The target was a transposase, or possibly one domain of it. The site of interest was a largely helical surface near its N-terminus, where hydrophobic side chains lay among charged ones. All structures and changes in binding described here were computed, and none was measured.

Target sequence: MKNYPPRFKADAVALYRLRPEATIRQVATDLGISPETLRNWVRAAGASRPRGRRAEVPAEPPTLLEAENAALREKVRELEEEREILRKAAKYFAGKTRW

Starting binder, a 94-residue minibinder: SDEAAIERAPGPAGRRAREYLRRGKYIVRVLRGMMENLRELRAAGGDNEEFIRMAKRMIRVNIEILRKLLEKLKSPRLKAEIRRLIREAEEALR

Backbone model:
């Protein structure tokens, strides 16, 4: 008799996508559903993950410490640019999702 | 627009800004939809208590995602907005 409306399935898949470090089992436990149920919903939505990959979001370009002198001036420009870009993103985000 | 400028921003700063924008917009949309669903379930009445409990669990998971995002954000203004949204969601859970 557990016939969840499509809204619940979509929300569960969204939560799984938002936690790339979490397994199906972990997310299912948090939501109080079986891992098989969540796995089926994730597959139906095309949100399955390739095995062996876990850390996409934390990946950053490597930096070479040797270039610190030359990089400091470039870093100041980048930080100013980054601050402006992040300020725009924050203004858009703080204005709430319009729709 | 600011969104268009962010989409074209080069380098690591641009990639990070696009990631924050995409995740922020998605998290907020999902949470607001969850809160709306909970409100509708409560207003409908009847014997939907299990759906109400499920909706509350989903909101709690989303709150935890937002709390982790707070740890990584540097903008005081964005952090204040996220904290306000978390309070709104916690109130909805009552």
């Amino acid at each position: 008799m557990k016939n969840y409306p499509p809204r619940f399935k979509a929300d569960a898949v969204a939560l799984y996508r938002l936690r790339p470090e979490a397994t199906i089992r972990q997310v299912a436990t948090d939501l109080g559903i079986s891992p098989e149920t969540l796995r089926n919903w994730v597959r139906a939505a095309g949100a399955s993950r390739p095995r062996g990959r876990r850390a996409e979001v934390p990946a950053e370009p490597p930096t070479l410490l040797e270039a610190e002198n030359a990089a400091l001036r470039e870093k100041v420009r980048e930080l100013e640019e980054e601050r402006e870009i992040l300020r725009k993103a924050a203004k858009y985000f703080a204005g709430k999702t319009r729709w | 627009s600011d969104e268009a400028a962010i989409e074209r921003a080069p380098g690591p700063a641009g990639r990070r800004a696009r990631e924050y924008l995409r995740r922020g917009k998605y998290i907020v949309r999902v949470l607001r939809g969850m809160m709306e669903n909970l409100r509708e379930l409560r207003a409908a009445g009847g014997d939907n208590e299990e759906f109400i409990r499920m909706a509350k669990r989903m909101i709690r998971v989303n709150i935890e995602i937002l709390r982790k995002l707070l740890e990584k954000l540097k903008s005081p203004r964005l952090k204040a907005e996220i904290r306000r949204l978390i309070r709104e969601a916690e109130e909805a859970l009552r």

The starting binder, which served as the first lead, met the site through helices 2 and 3. Its Phe51, Met54, Ala55 and Met58 gathered around target Phe8, while its Tyr26, Val30, Met34, Val61 and Ile65 covered target Ala14, Leu15 and Leu18. Other contacts reached the target's C-terminal region. Each design below made one or more replacements in the current lead.

The first design carried Asn48Asp, which, per the model, probably did not alter affinity for the target. Position 48 lay in a binder loop, and neither side chain made lasting contact with the target, although the pose shifted and binder Tyr20 met target Pro61. The replacement was not kept.

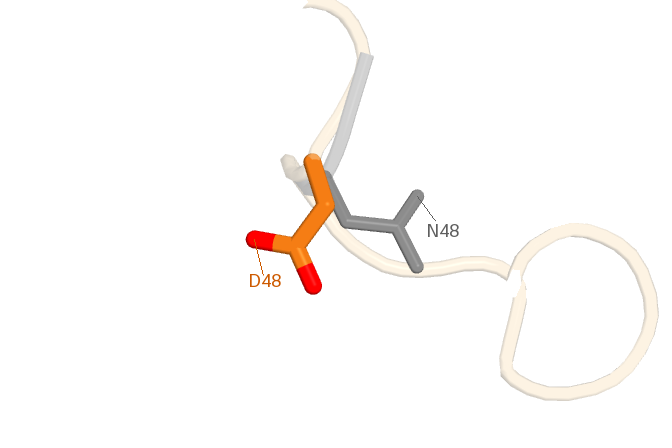
Asn48Asp is shown with the old side chain in gray and the new in orange; target residues, blue in the close-ups, are too distant to appear here. Here and below, any dashes link polar atoms that lie close in one sampled model; the text counts only contacts that most of the models share.

Arg23Glu, Arg29Lys and Ala55Ile on the binder sent predicted binding far below that of the current lead. Arg23 in helix 2 had hydrogen-bonded to the backbone of target Leu18, Ala55 in helix 3 had rested against target Phe8, and Arg29 had no regular partner. The variant could not be placed reliably. Charge reversal at 23 and crowding at 55 were both plausible causes, which this design did not separate.

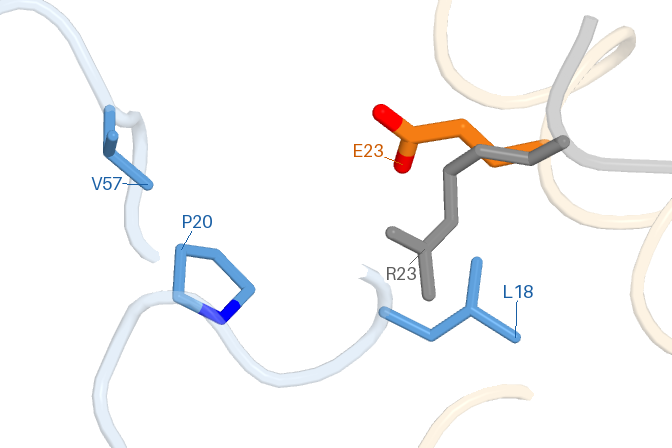
Arg23Glu is shown with target Leu18, Pro20 and Val57.

As a result of Met58Ile, Lys68Arg and Ile82Met, much of the predicted affinity was lost. Met58 had sat at the center of the interface, touching target Phe8, Asp11, Ala12, Leu15 and Leu31. Lys68 had been near target Arg19, while Ile82 in helix 4 had not engaged the target. No dependable pose emerged. A shorter, β-branched isoleucine may have fitted the methionine's pocket poorly, though the other replacements could have contributed.

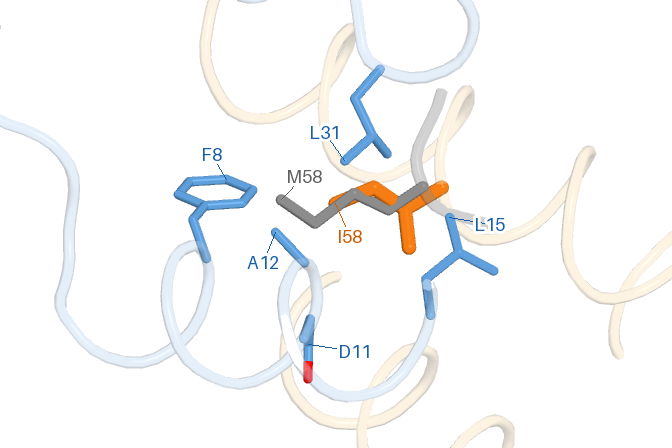
Met58Ile is shown with target Phe8, Asp11, Ala12, Leu15 and Leu31.

When Arg16Lys, Arg23Tyr and Glu40Tyr were modeled in helix 2, the stability of the complex was about the same. The binder took a different pose, in which Tyr23 kept the hydrogen bond to the backbone of target Leu18 and also lay against that residue. Position 16 lost a faint contact with target Glu82, and position 40 lost its salt bridge to target Arg7. Gains and losses may have canceled, and the lead was unchanged.

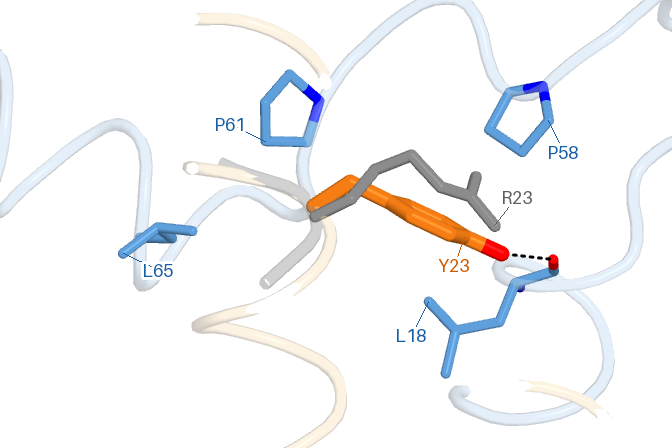
Arg23Tyr is shown with target Leu18, Pro58, Pro61 and Leu65.

For this binder, Lys68Leu was predicted to hinder binding severely. The lysine in helix 3 had held a positive charge close to target Arg19, so removing it might have been expected to relieve repulsion. Instead, the binder no longer had a well-defined position on the target. The contacts did not explain this result.

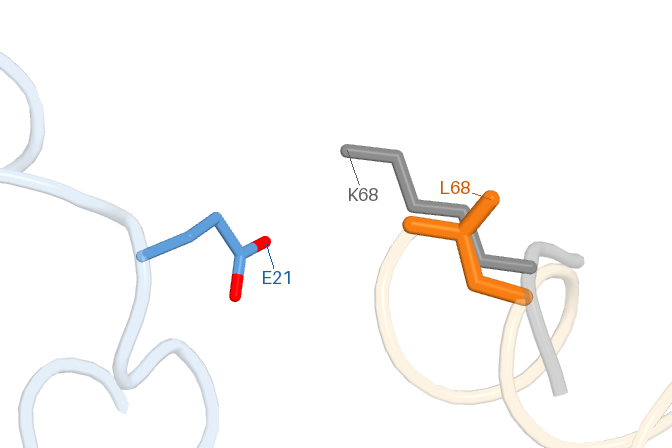
Lys68Leu is shown with target Glu21.

Per the model, Pro10Tyr, Val28Leu and Met34Arg together probably lowered affinity a great deal. Of the original residues, only Met34 in helix 2 had consistently touched the target, at Asp11 and Leu15. Arginine could in principle pair with that aspartate, but no reliable complex was found. Burying a charge beside the leucine was a possible cause, although it was not tested alone.

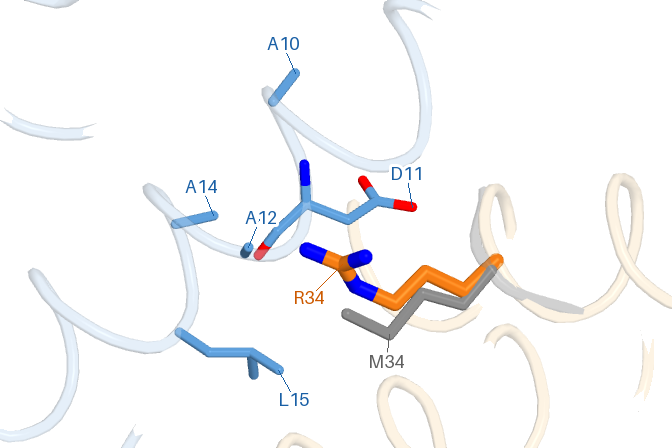
Met34Arg is shown with target Asp11, Ala14 and Leu15.

With Ile6Phe, Ala17Ser and Ala55Gln on the binder, computed binding was sharply down against the current lead. The pose shifted, with position 6 in helix 1 leaving target Lys88 and Ala89, and position 17 in helix 2 losing its light contact with target Ile85 and Leu86. Where Ala55 had fitted against target Phe8, Gln55 only grazed target Phe8 and Asp11. Both designs that enlarged position 55 thus fared badly, suggesting limited room there, though each carried other replacements.

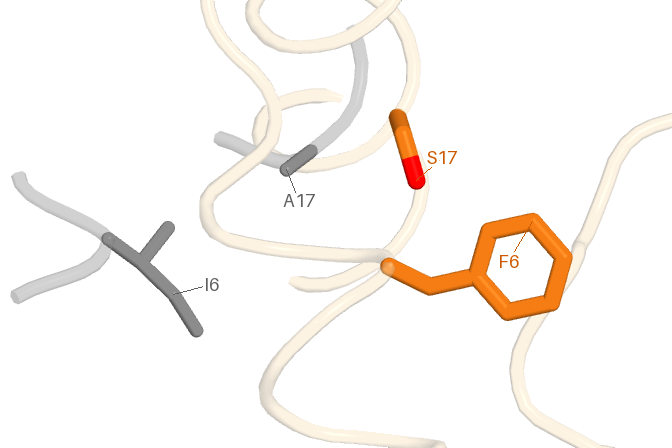
Ile6Phe and Ala17Ser are shown, with no target residue near enough to be drawn.

As a result of Asp2Glu, Val30Tyr and Arg39Lys, modeled affinity fell steeply. The replacements at 2 and 39 preserved charge at positions with little or no target contact. Val30 in helix 2, however, had lain directly against target Ala14. A tyrosine ring may have been too large for that close approach, but with three changes and no trustworthy pose this remained an inference.

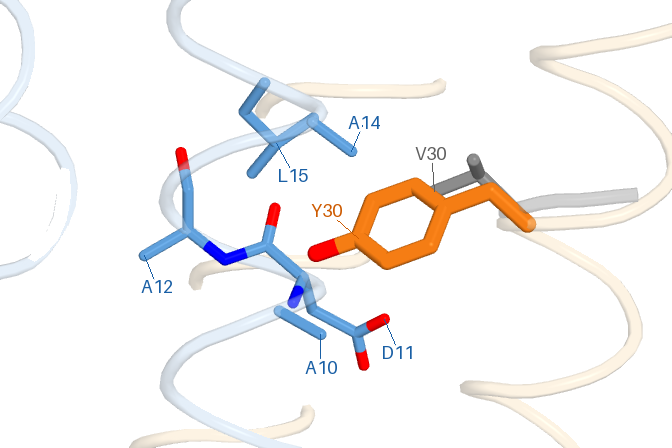
Val30Tyr is shown with target Ala10, Asp11, Ala14 and Leu15.

When Arg23Glu was modeled alone, the complex was destabilized. The hydrogen bond to the backbone of target Leu18 disappeared, and Glu23 found no new partner in the altered pose. Unlike arginine and tyrosine, a glutamate side chain cannot donate a hydrogen bond, and it offers less surface for packing; either might have mattered. The loss was smaller than when Arg29Lys and Ala55Ile were also present, implying that at least one of those had added harm.

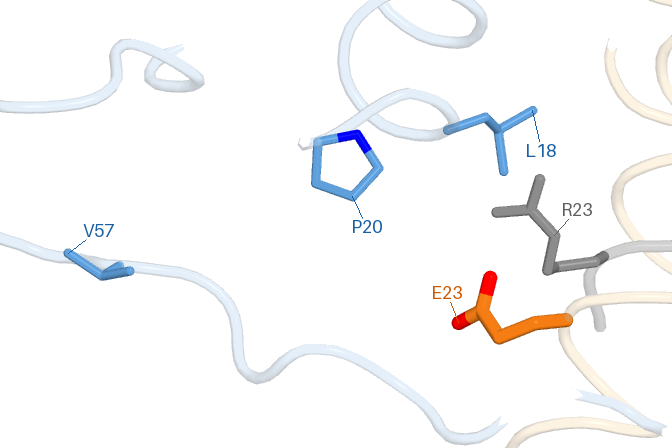
The single replacement Arg23Glu is shown with target Leu18, Pro20 and Val57.

For this binder, Ile65Val was roughly neutral in predicted binding and was not adopted. The isoleucine in helix 3 had touched target Leu18 and Arg19, whereas the shorter valine reached only the latter. As the pose shifted, binder Arg23 and Arg57 lost their hydrogen bonds to the target backbone, which suggested that neither bond was indispensable.

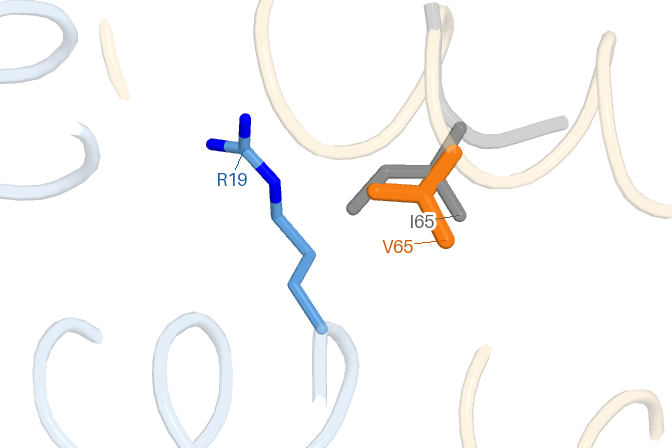
Ile65Val is shown with target Arg19.

Per the model, Asp2Ser probably left affinity unchanged. Asp2, at the start of helix 1, had only brushed target Lys88, and Ser2 lay against target Leu64 in a shifted pose. One peripheral contact appeared to substitute for another, and the starting binder remained the lead.

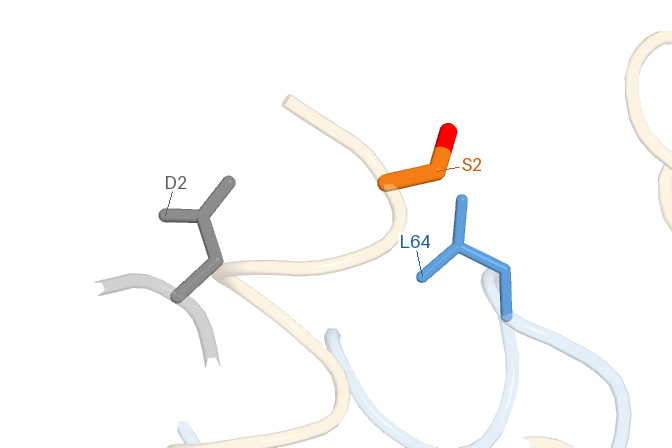
Asp2Ser is shown with target Leu64.

Ile65Trp on the binder put predicted binding far below that of the current lead. The isoleucine had fitted against target Leu18 and Arg19, but the tryptophan variant had no credible placement. Since valine had been tolerated, this position seemed able to spare a little volume but unable to house a bulky indole ring.

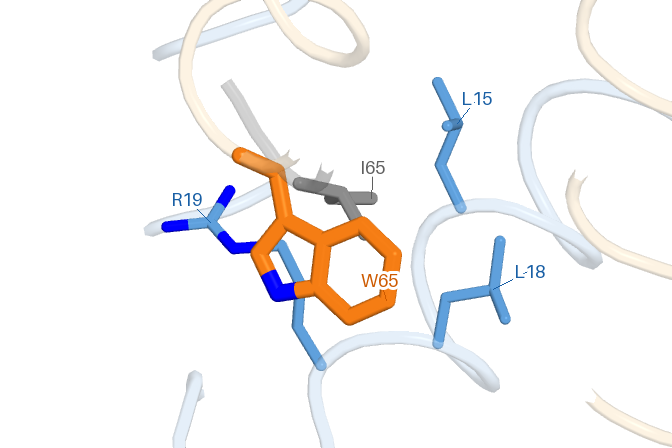
Ile65Trp is shown with target Leu15, Leu18 and Arg19.

As a result of Glu19Tyr, predicted affinity toward the target was gained. The glutamate in helix 2 had made no persistent contact, whereas the tyrosine settled against target Pro61. Aromatic rings pack well on proline, which may have accounted for the gain. The pose also shifted, and binder Lys68 no longer sat close to target Arg19. This design became the current lead.

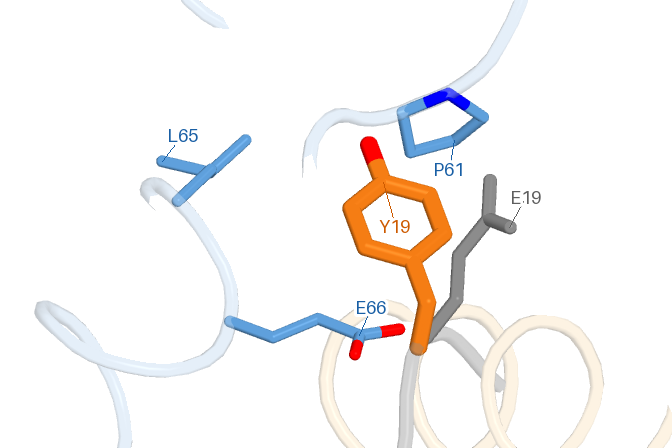
Glu19Tyr is shown with target Pro61, Leu65 and Glu66.

When Arg22Asp, Met34Tyr and Asn62Gln were modeled on that lead, the complex was strongly destabilized. Arg22 had been free of stable contacts and Asn62 in helix 3 had only skimmed target Leu15, but Met34 had packed against target Asp11 and Leu15. The new pose was too uncertain to interpret. A second large loss involving Met34 suggested that its flexible, nonpolar side chain suited the site, although neither design isolated it.

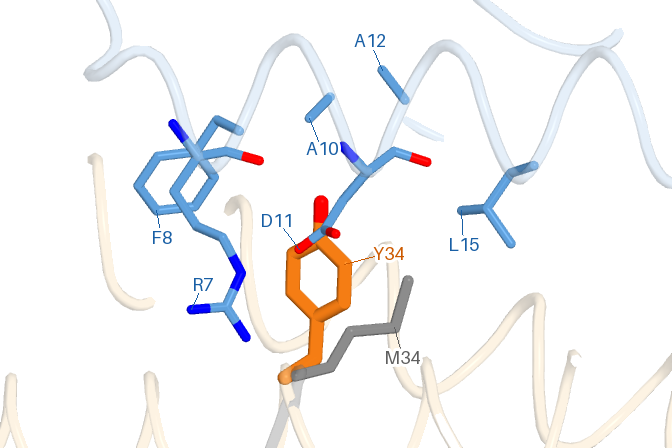
Met34Tyr is shown with target Arg7, Phe8, Asp11 and Leu15.

For this binder, Arg22Tyr made little difference to computed binding. The tyrosine in helix 2 reached target Leu65, where the arginine had lacked a partner. This added contact at the edge of the interface was apparently not enough to matter, and the lead kept Arg22.

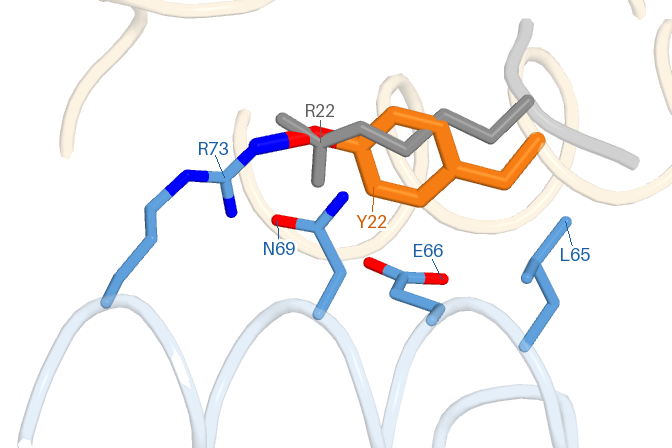
Arg22Tyr is shown with target Leu65, Glu66, Asn69 and Arg73.

Per the model, Gly33Arg probably lowered affinity for the target. The backbone of Gly33 in helix 2 had hydrogen-bonded to target Arg7, and Arg33 held no contact in its place. A long, positive side chain may have obstructed or repelled the target arginine. A new salt bridge between binder Arg22 and target Glu68 did not make up the loss.

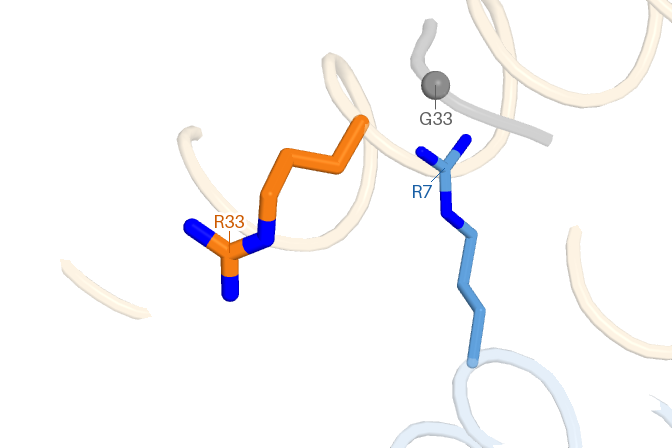
Gly33Arg is shown with target Arg7.

With Tyr19Ala, Arg22Tyr and Ile27Ala on the binder, predicted binding was up against the current lead. In a shifted pose, position 19 exchanged target Pro61 for Leu64, Tyr22 lay against target Glu68 and Ala71, and Ala27 retained contact with target Leu18. Binder Arg23 picked up target Pro20 and binder Val30 regained target Ala14, while binder Met54 left target Ile33. Because Arg22Tyr alone had been neutral, the gain seemed to require one or both alanines, perhaps because they let helix 2 settle differently. All three replacements were carried forward.

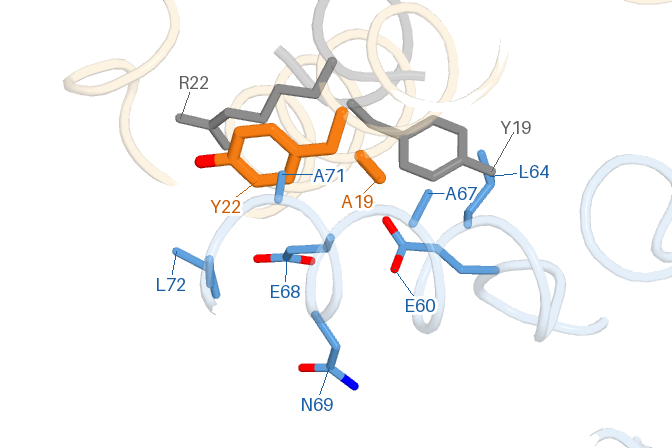
Tyr19Ala and Arg22Tyr are shown with target Leu64, Ala67, Glu68, Ala71 and Leu72.

As a result of Met58Val, a large share of the modeled affinity was lost. Valine kept none of the methionine's contacts with target Phe8, Asp11, Ala12, Leu15 and Leu31. The pose shifted, and binder Phe51 and Ala55 also came away from target Phe8. This single replacement supported what the design containing Met58Ile had suggested, that a short, branched side chain could not fill the pocket.

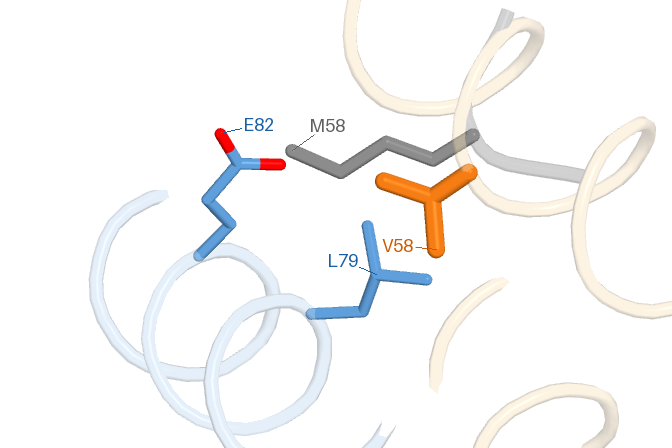
Met58Val is shown with target Leu79 and Glu82.

When Phe51Met was modeled, the stability of the complex was essentially unaffected. In a shifted pose, the methionine in helix 3 kept contact with target Pro5 and Phe8 but lost target Tyr4. A sizable hydrophobic side chain thus appeared sufficient here, even without a ring. The replacement was not retained.

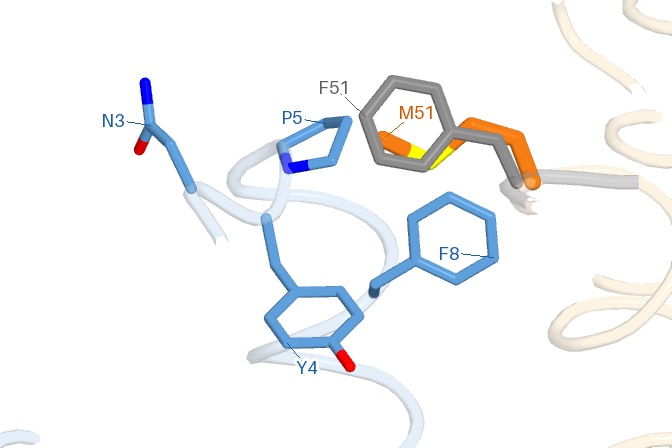
Phe51Met is shown with target Asn3, Tyr4, Pro5 and Phe8.

The best design overall differed from the start by Glu19Ala, Arg22Tyr and Ile27Ala, with position 19 having passed through tyrosine. It was predicted to bind far better than the starting binder, and its interface was modeled with confidence.

Final sequence: SDEAAIERAPGPAGRRARAYLYRGKYAVRVLRGMMENLRELRAAGGDNEEFIRMAKRMIRVNIEILRKLLEKLKSPRLKAEIRRLIREAEEALR

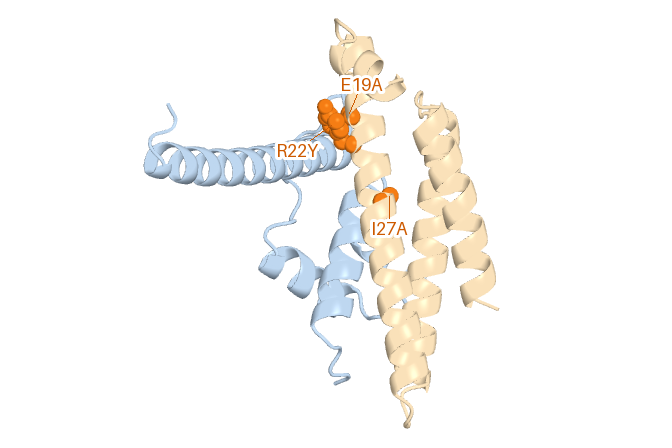
The final complex is shown with the target in pale blue, the binder in pale orange and the side chains that differ from the start as orange spheres.

Taken together, the predictions favored a binder that covered target Phe8, Ala14, Leu15 and Leu18 with closely fitted nonpolar side chains. The clearest preference was for the long, unbranched Met58, supported by phenylalanine or methionine at binder position 51 and isoleucine or valine at 65. They also favored keeping binder Val30, Met34 and Ala55, although that evidence came only from combined replacements. Along helix 2, they favored glycine at 33 beside target Arg7, arginine or possibly tyrosine at 23, and the combination of Ala19, Tyr22 and Ala27, with which the binder engaged target Leu64, Glu68 and Ala71. They disfavored short, branched residues at binder position 58, tryptophan at 65, glutamate at 23, arginine at 33 and, for reasons the contacts did not reveal, leucine in place of Lys68.